The antibody Fv considered here covers a patch of β-strands and a short connecting loop on its target, a DUF3592 domain-containing protein from Sphingomonadales. All structures and binding effects described are predicted by computation, and none is an experimental result.

Target sequence: MMKLSKAWMPAFALAIGAVAAPAVAHHSFAMFDRSEEKTITGVVGKFAWTNPHVMIDMSVKDKQGNSARYRIESASVNILMREGWRVGAIKSGDRITVVYNPLKDGRRGGLLVKVRLADGTVLNG

Starting design: VH: QVQLVQSGAEVKKPGSSVKVSCKASGGSFNSYGISWVRQAPGQGLEWMGRIIPSRDRINYAQKFQGRVTITADKSTSTAYMELSSLRSEDTAVYYCARYDVDGSSSDNYFDYWGQGTLVTVSS VL: DIQMTQSPSSVSASVGDRVTITCRASQGIEENLAWYQQTPGKAPKLLIYAASTLYSGVPSRFSGSGSGTDFTLTISSLQPEDFATYYCQQHFYVPFTFGPGTKVDIK

Predicted starting complex, target first:
Amino acid sequence: MMKLSKAWMPAFALAIGAVAAPAVAHHSFAMFDRSEEKTITGVVGKFAWTNPHVMIDMSVKDKQGNSARYRIESASVNILMREGWRVGAIKSGDRITVVYNPLKDGRRGGLLVKVRLADGTVLNG
Amino acid sequence: QVQLVQSGAEVKKPGSSVKVSCKASGGSFNSYGISWVRQAPGQGLEWMGRIIPSRDRINYAQKFQGRVTITADKSTSTAYMELSSLRSEDTAVYYCARYDVDGSSSDNYFDYWGQGTLVTVSS
Amino acid sequence: DIQMTQSPSSVSASVGDRVTITCRASQGIEENLAWYQQTPGKAPKLLIYAASTLYSGVPSRFSGSGSGTDFTLTISSLQPEDFATYYCQQHFYVPFTFGPGTKVDIK
Repeated sequence: MMKLSKAWMPAFALAIGAVAAPAVAHHSFAMFDRSEEKTITGVVGKFAWTNPHVMIDMSVKDKQGNSARYRIESASVNILMREGWRVGAIKSGDRITVVYNPLKDGRRGGLLVKVRLADGTVLNG
Repeated sequence: QVQLVQSGAEVKKPGSSVKVSCKASGGSFNSYGISWVRQAPGQGLEWMGRIIPSRDRINYAQKFQGRVTITADKSTSTAYMELSSLRSEDTAVYYCARYDVDGSSSDNYFDYWGQGTLVTVSS
Repeated sequence: DIQMTQSPSSVSASVGDRVTITCRASQGIEENLAWYQQTPGKAPKLLIYAASTLYSGVPSRFSGSGSGTDFTLTISSLQPEDFATYYCQQHFYVPFTFGPGTKVDIK
């Protein structure tokens, strides 16, 4: 990327239009459909409280009773703490409801918008 | 048998504060969530906030954020709601209501209510 | 916050009538809906929780149904003690908002 085919190829600022990705494990929102919100309720398998993105892995039953795994990406630890999250806010085995922006490619998961804990508490992403 | 007994009626001036108590008996206070709900004369029910003492969880309705403080004393099985900067529109009956945090799923419904405390705010 | 609405706001009915009250949530709450009865001067009493689960000691003439956003309370044969105001309440998301109430009056 650091190639200079267009004046300063904007470093992966997808806001300019047609673009791109690199350095690695990326933080680009381009893979999420930010115009759509979906809601799932299920049981947390793993809550990864780590940088650069806090991650929620959860199991969700479909209408036929089959379990499907979802991977929900969130912000960094520092950002979530400023939003009121604390370590241990979500634990393995918790039943939660998640609102998320889905992945454009149809994989199960997306970008966290908010989570509801079993006691009704809402944490914003 | 679970019972919730609230403190008595109060008459307050605008700009002052009121603190209403709610003493629980029966059951285990550690299994209680306590909500505060008010009802102005001739009006409906309005949820103000809640405390879950065993989890150190407190939430307030946005309308009351900054004016309401909800606390609990486990040693006396008593919850408190304090509302500050009182105005005439705060005249209402204030209820405490509990739900069982160790109960069934979606355990945030109110199975026991206090008798209500009338707070009148007048100049 | 989830807005709750109820319909009708009031109904006049006679003993023995079937009364149906509806409640609507502005967002999906699954089955997390409670119904309360309140007579003048008294605290509300729980009738139904989880949309359709009858609370202990509540007469079987009360029933609830619905999920998602649309819910119904039915009193199959109205009794004299049922003249009261009925409130729905969502118990899924904080703040746990109430509907505006439905007054059931004697005709």

Numbering is sequential along each chain, not by an antibody scheme. At the start, heavy-chain Arg50, Arg55 and Arg57 form salt bridges with Asp119 in the target's loop, while CDR-L3 lies against target Arg116 and Gly120. Each step is compared with the parent, the best design so far.

## Step 1

Problem: How does light-chain Tyr93→Ala/Phe96→Leu, in CDR-L3, fare?

Solution: It scores below the parent. The original rings rest on target Arg116 and Gly120, respectively. Smaller side chains probably give up packing, but the variant cannot be placed reliably, and neither replacement is tested alone.

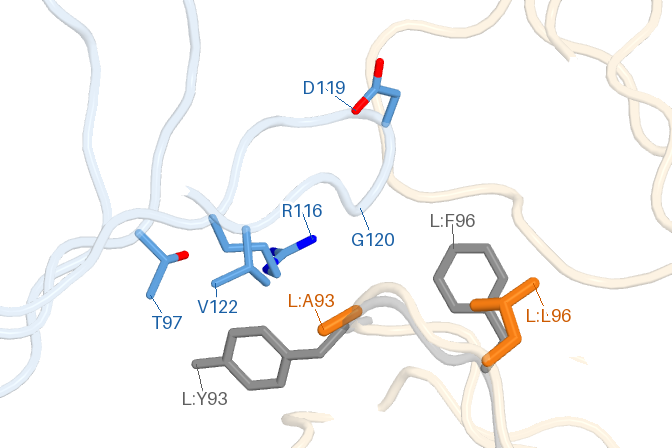
Light-chain Tyr93→Ala/Phe96→Leu, with old side chains gray, new ones orange and target residues, including Arg116 and Gly120, blue. Each close-up shows one of several predicted models, with close polar atoms joined by dashes; a bond that most other predictions lack is treated as absent in the text.

## Step 2

Problem: What follows from heavy-chain Arg57→Leu/light-chain His91→Trp, in CDR-H2 and CDR-L3?

Solution: The pair scores far below the parent. Leucine cannot keep Arg57's salt bridge to target Asp119, and tryptophan adds bulk where histidine only grazes target Arg116. Either could hurt; the new geometry is uncertain.

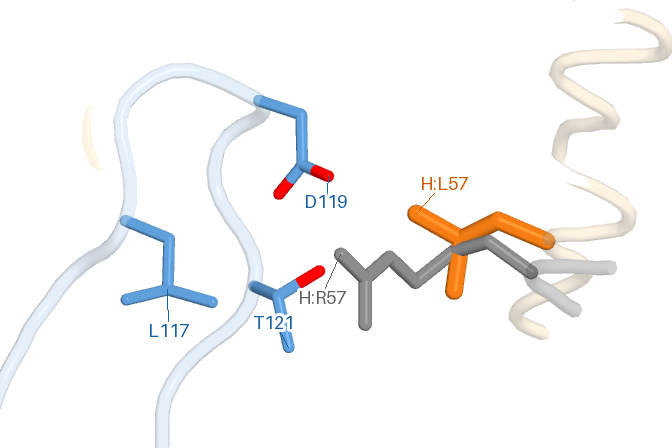
Heavy-chain Arg57→Leu near target Asp119 and Thr121.

## Step 3

Problem: What does light-chain Phe92→Arg do in CDR-L3?

Solution: This variant scores below the parent. Phe92 lies against target Thr97 and Arg116, and its backbone hydrogen-bonds to the latter. No dependable structure emerges, but a positive charge beside Arg116 plausibly brings repulsion.

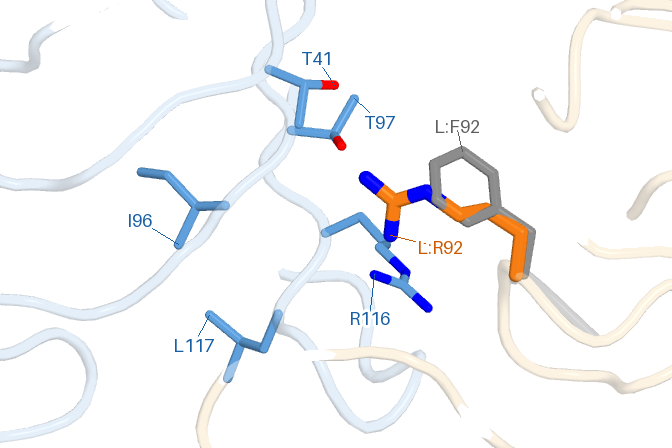
Light-chain Phe92→Arg overlaid on the parent's pose, with target Thr97 and Arg116.

## Step 4

Problem: Where does heavy-chain Arg50→Phe, in CDR-H2, leave the design?

Solution: Far below the parent. Arg50 pairs with the charge of target Asp119 and hydrogen-bonds to both its backbone and target Thr121. A phenyl ring can do none of this, which likely explains the drop, though its placement is unresolved.

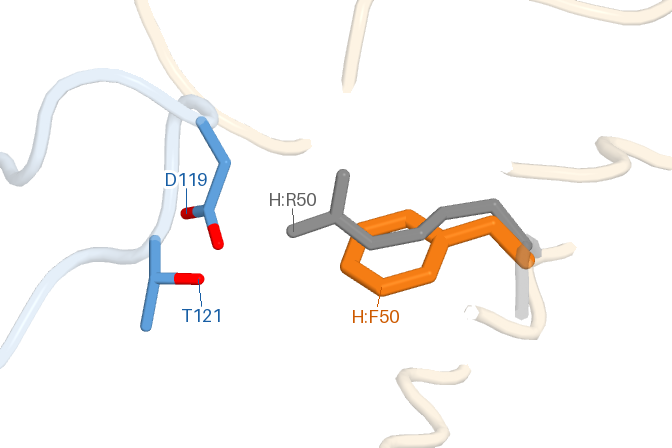
Heavy-chain Arg50→Phe overlaid on the parent's pose, with target Asp119 and Thr121.

## Step 5

Problem: How does light-chain Glu30→Asp/Tyr93→Lys, in CDR-L1 and CDR-L3, compare?

Solution: It scores below the parent. The shorter aspartate may miss Glu30's hydrogen bond to target Thr41, while lysine puts a like charge where tyrosine meets target Arg116. Without a trustworthy pose, both remain conjectures.

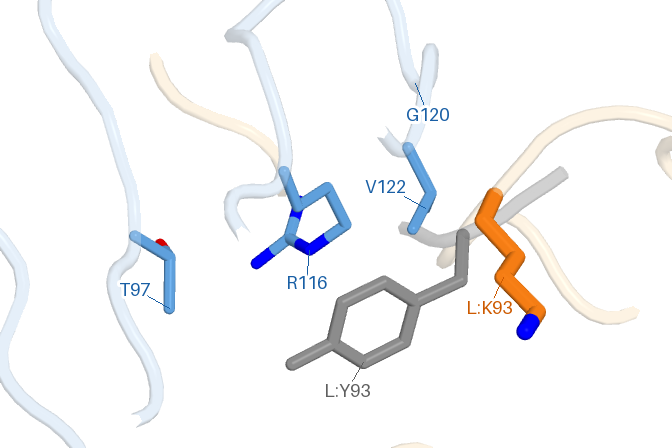
Light-chain Tyr93→Lys near target Arg116 and Val122.

## Step 6

Problem: What happens with heavy-chain Arg57→Ile alone?

Solution: The design scores below the parent. Its contacts are uncertain, but isoleucine, like leucine, cannot form a salt bridge with target Asp119. Both results suggest that this CDR-H2 position benefits from positive charge.

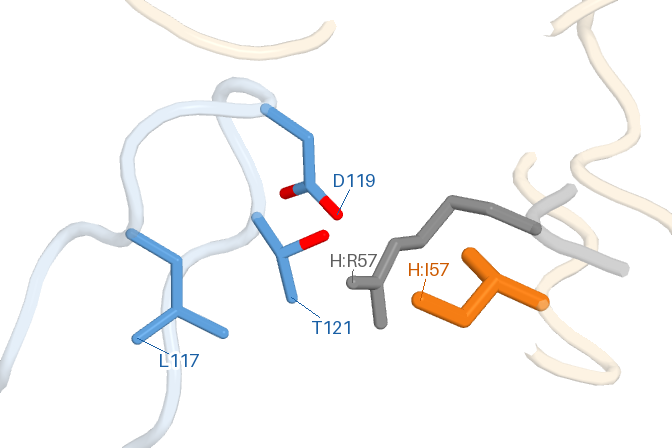
Heavy-chain Arg57→Ile near target Asp119 and Thr121.

## Step 7

Problem: What comes of exchanging the CDR-L3 aromatics, light-chain Phe92→Tyr/Tyr93→Phe?

Solution: The exchange scores below the parent. Both original rings touch target Arg116, and the swap merely moves a hydroxyl. With no reliable model of the variant, the contacts do not explain the loss.

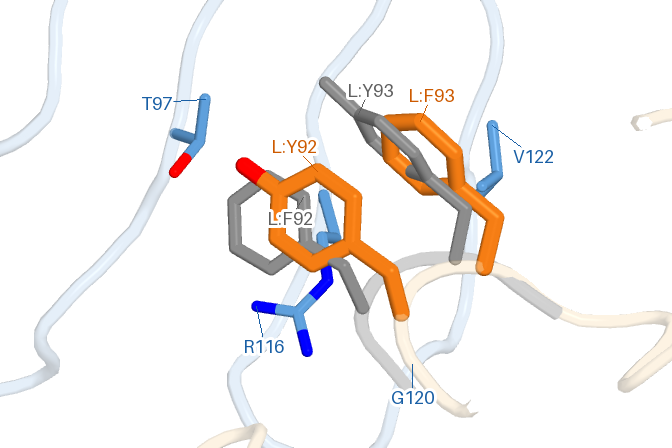
Light-chain Phe92→Tyr/Tyr93→Phe near target Thr97 and Arg116.

## Step 8

Problem: How does heavy-chain Asp107→Ile/Asn108→Glu, in CDR-H3, perform?

Solution: It scores far below the parent. Asp107 has no lasting target contact, but Asn108 sits against target Asp119. Glutamate there could repel that acid, although the new arrangement is unclear and isoleucine might also disturb the loop.

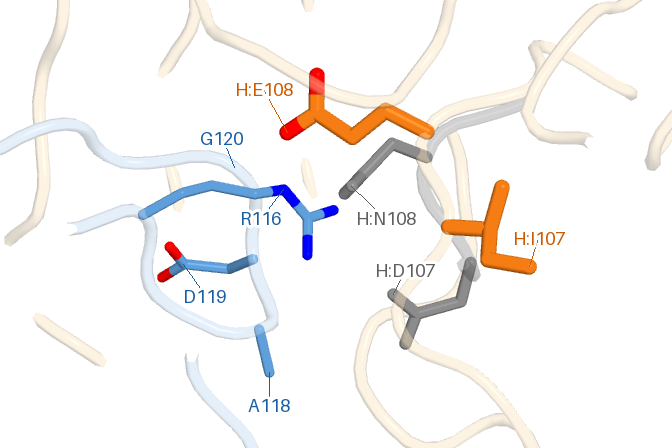
Heavy-chain Asp107→Ile/Asn108→Glu near target Ala118 and Asp119.

## Step 9

Problem: What is the effect of light-chain Tyr93→Glu in CDR-L3?

Solution: It scores above the parent and is carried forward. Glutamate keeps tyrosine's contact with target Arg116, adds packing against target Val122 and forms a salt bridge with target Lys114. An acid seems to suit this basic patch, even though light-chain Phe92 loses its contact with target Thr97.

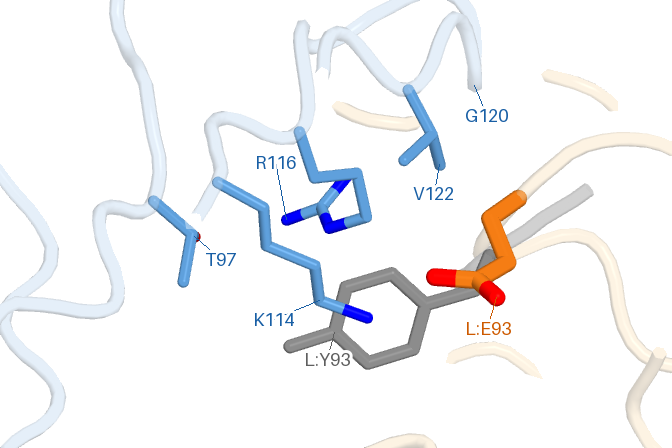
Light-chain Tyr93→Glu near target Lys114, Arg116 and Val122.

## Step 10

Problem: How does heavy-chain Gly103→Ser/light-chain Phe92→Tyr, in CDR-H3 and CDR-L3, fare?

Solution: Scoring above the parent, it becomes the new one. Ser103 retains glycine's backbone hydrogen bond to target Arg95, and Tyr92 holds target Arg116 as phenylalanine does. Heavy-chain Arg57 loses some packing against target Asp119. These contacts do not explain the gain, and neither replacement can be credited alone.

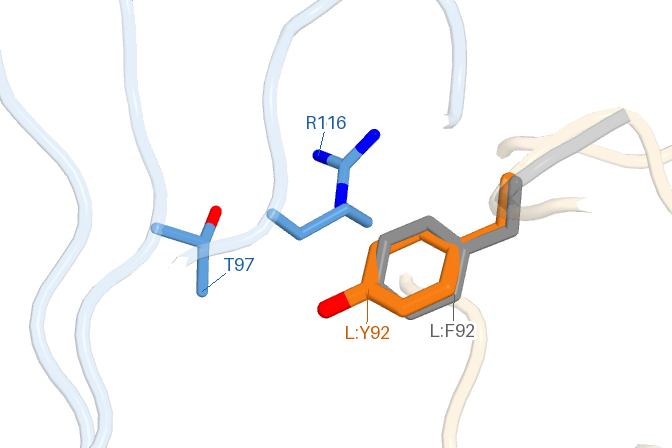
Light-chain Phe92→Tyr near target Thr97 and Arg116.

## Step 11

Problem: What follows from heavy-chain Arg55→Ala/Val101→Ser, in CDR-H2 and CDR-H3?

Solution: The result scores below the parent. Arg55's salt bridge and Val101's faint contact, both with target Asp119, disappear, as does the backbone bond from heavy-chain Ser103 to target Arg95. The lost charge pair is a plausible cause, but is not isolated.

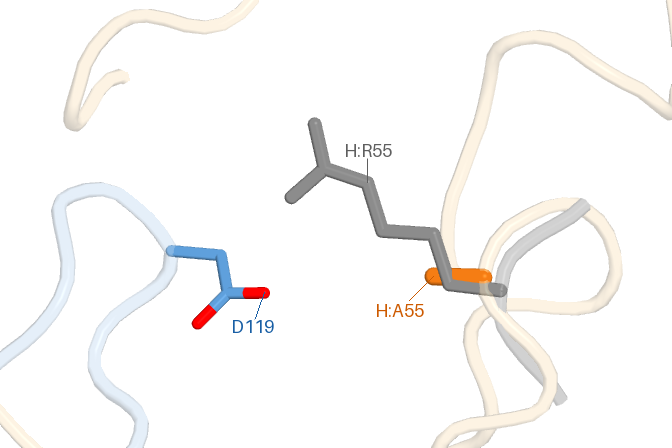
Heavy-chain Arg55→Ala near target Asp119.

## Step 12

Problem: What does heavy-chain Ser104→Arg/Ser105→Thr do in CDR-H3?

Solution: The pair scores above the parent, and both replacements are kept. Where Ser104 only brushes the target, Arg104 lies against target Val43 and Arg95 and hydrogen-bonds to the backbone of target Gly93. Thr105, like serine, just skims target Ala118. Arginine's reach may be responsible, though it is not tested separately.

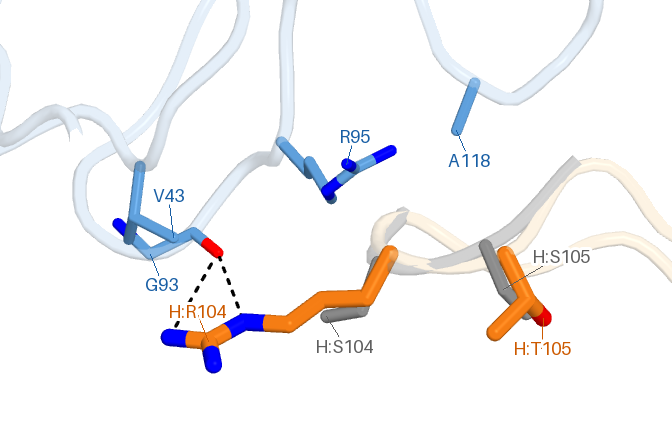
Heavy-chain Ser104→Arg/Ser105→Thr near target Val43, Gly93, Arg95 and Ala118.

## Step 13

Problem: How does heavy-chain Ser103→Asp, in CDR-H3, compare?

Solution: It scores about level with the parent, which is retained. The backbone bond to target Arg95 survives. Aspartate gains a salt bridge with target Lys91 but brings a like charge close to target Asp94, which serine simply rests against. The effects may cancel.

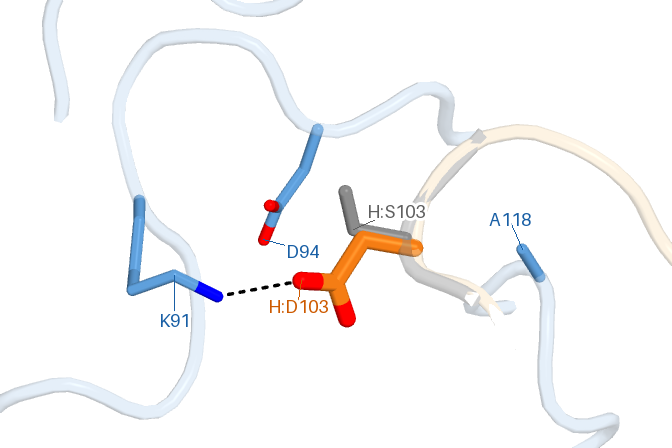
Heavy-chain Ser103→Asp near target Lys91 and Asp94.

## Step 14

Problem: What happens with heavy-chain Asp56→Asn/Asn108→Phe, in CDR-H2 and CDR-H3?

Solution: This design scores far below the parent. Position 56 makes no stable target contact either way. Phe108 touches target Ala118 and Asp119 but lacks asparagine's hydrogen bond to the Ala118 backbone. Heavy-chain Ile52 and Arg55 also lose hold of Asp119, and heavy-chain Arg57 of target Thr121. The ring may unsettle this cluster, outweighing a regained salt bridge between light-chain Glu93 and target Lys114.

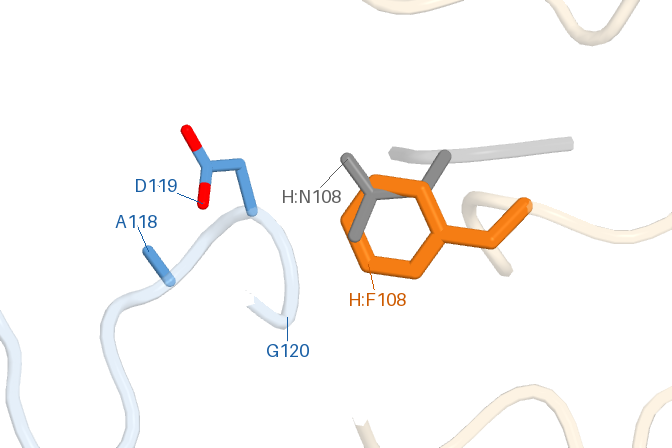
Heavy-chain Asn108→Phe near target Ala118 and Asp119.

## Step 15

Problem: What is the effect of heavy-chain Arg104→Leu/Ser106→Ala in CDR-H3?

Solution: It scores far below the parent. Leucine keeps none of arginine's contacts with target Val43, Gly93 and Arg95, and alanine loses serine's hydrogen bonds to target Arg116 and the Ala118 backbone. Heavy-chain Ser103 also releases Arg95, suggesting that the loop loosens. Light-chain Glu93 again pairs with target Lys114, apparently without compensating.

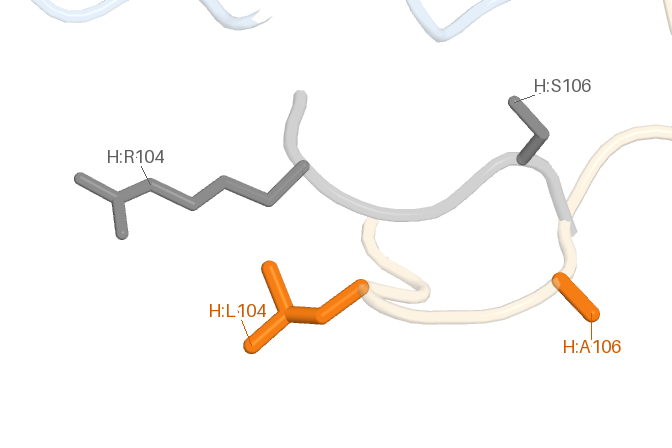
Heavy-chain Arg104→Leu/Ser106→Ala, with the parent overlaid on the variant's pose and no target residue near enough to draw.

## What the target asks of a binder

The best design comes from step 12 and carries heavy-chain Gly103→Ser/Ser104→Arg/Ser105→Thr and light-chain Phe92→Tyr/Tyr93→Glu. It scores far above the start, and its interface is predicted with moderate confidence.

Final design: VH: QVQLVQSGAEVKKPGSSVKVSCKASGGSFNSYGISWVRQAPGQGLEWMGRIIPSRDRINYAQKFQGRVTITADKSTSTAYMELSSLRSEDTAVYYCARYDVDSRTSDNYFDYWGQGTLVTVSS VL: DIQMTQSPSSVSASVGDRVTITCRASQGIEENLAWYQQTPGKAPKLLIYAASTLYSGVPSRFSGSGSGTDFTLTISSLQPEDFATYYCQQHYEVPFTFGPGTKVDIK

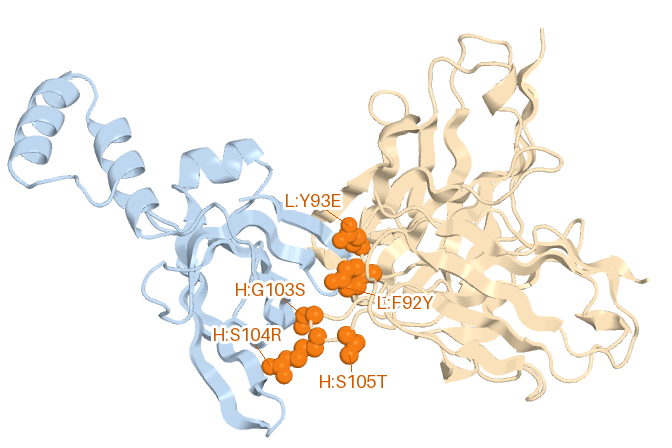
The final complex, with the target pale blue, the binder pale orange and side chains that differ from the start as orange spheres.

The predictions favor surrounding target Asp119 with arginines at heavy-chain 50, 55 and 57. In CDR-H3, they favor small polar side chains at 106 and 108 that bond to the target Ala118 backbone, and a long hydrogen-bond donor at 104 that reaches target Gly93. Heavy-chain 103 holds target Arg95 through its backbone and accepts serine or aspartate.

On the light chain, they favor aromatics at 92 and 96, against target Arg116 and Gly120, with the Val94 backbone also bonded to Gly120. Glutamate suits light-chain 93, although its salt bridge to target Lys114 comes and goes and is absent from the final model.

The predicted changes to avoid, several seen only in pairs, are hydrophobic replacements for the interface arginines, positive charge at light-chain 92 or 93, and an acid or bulky ring at heavy-chain 108.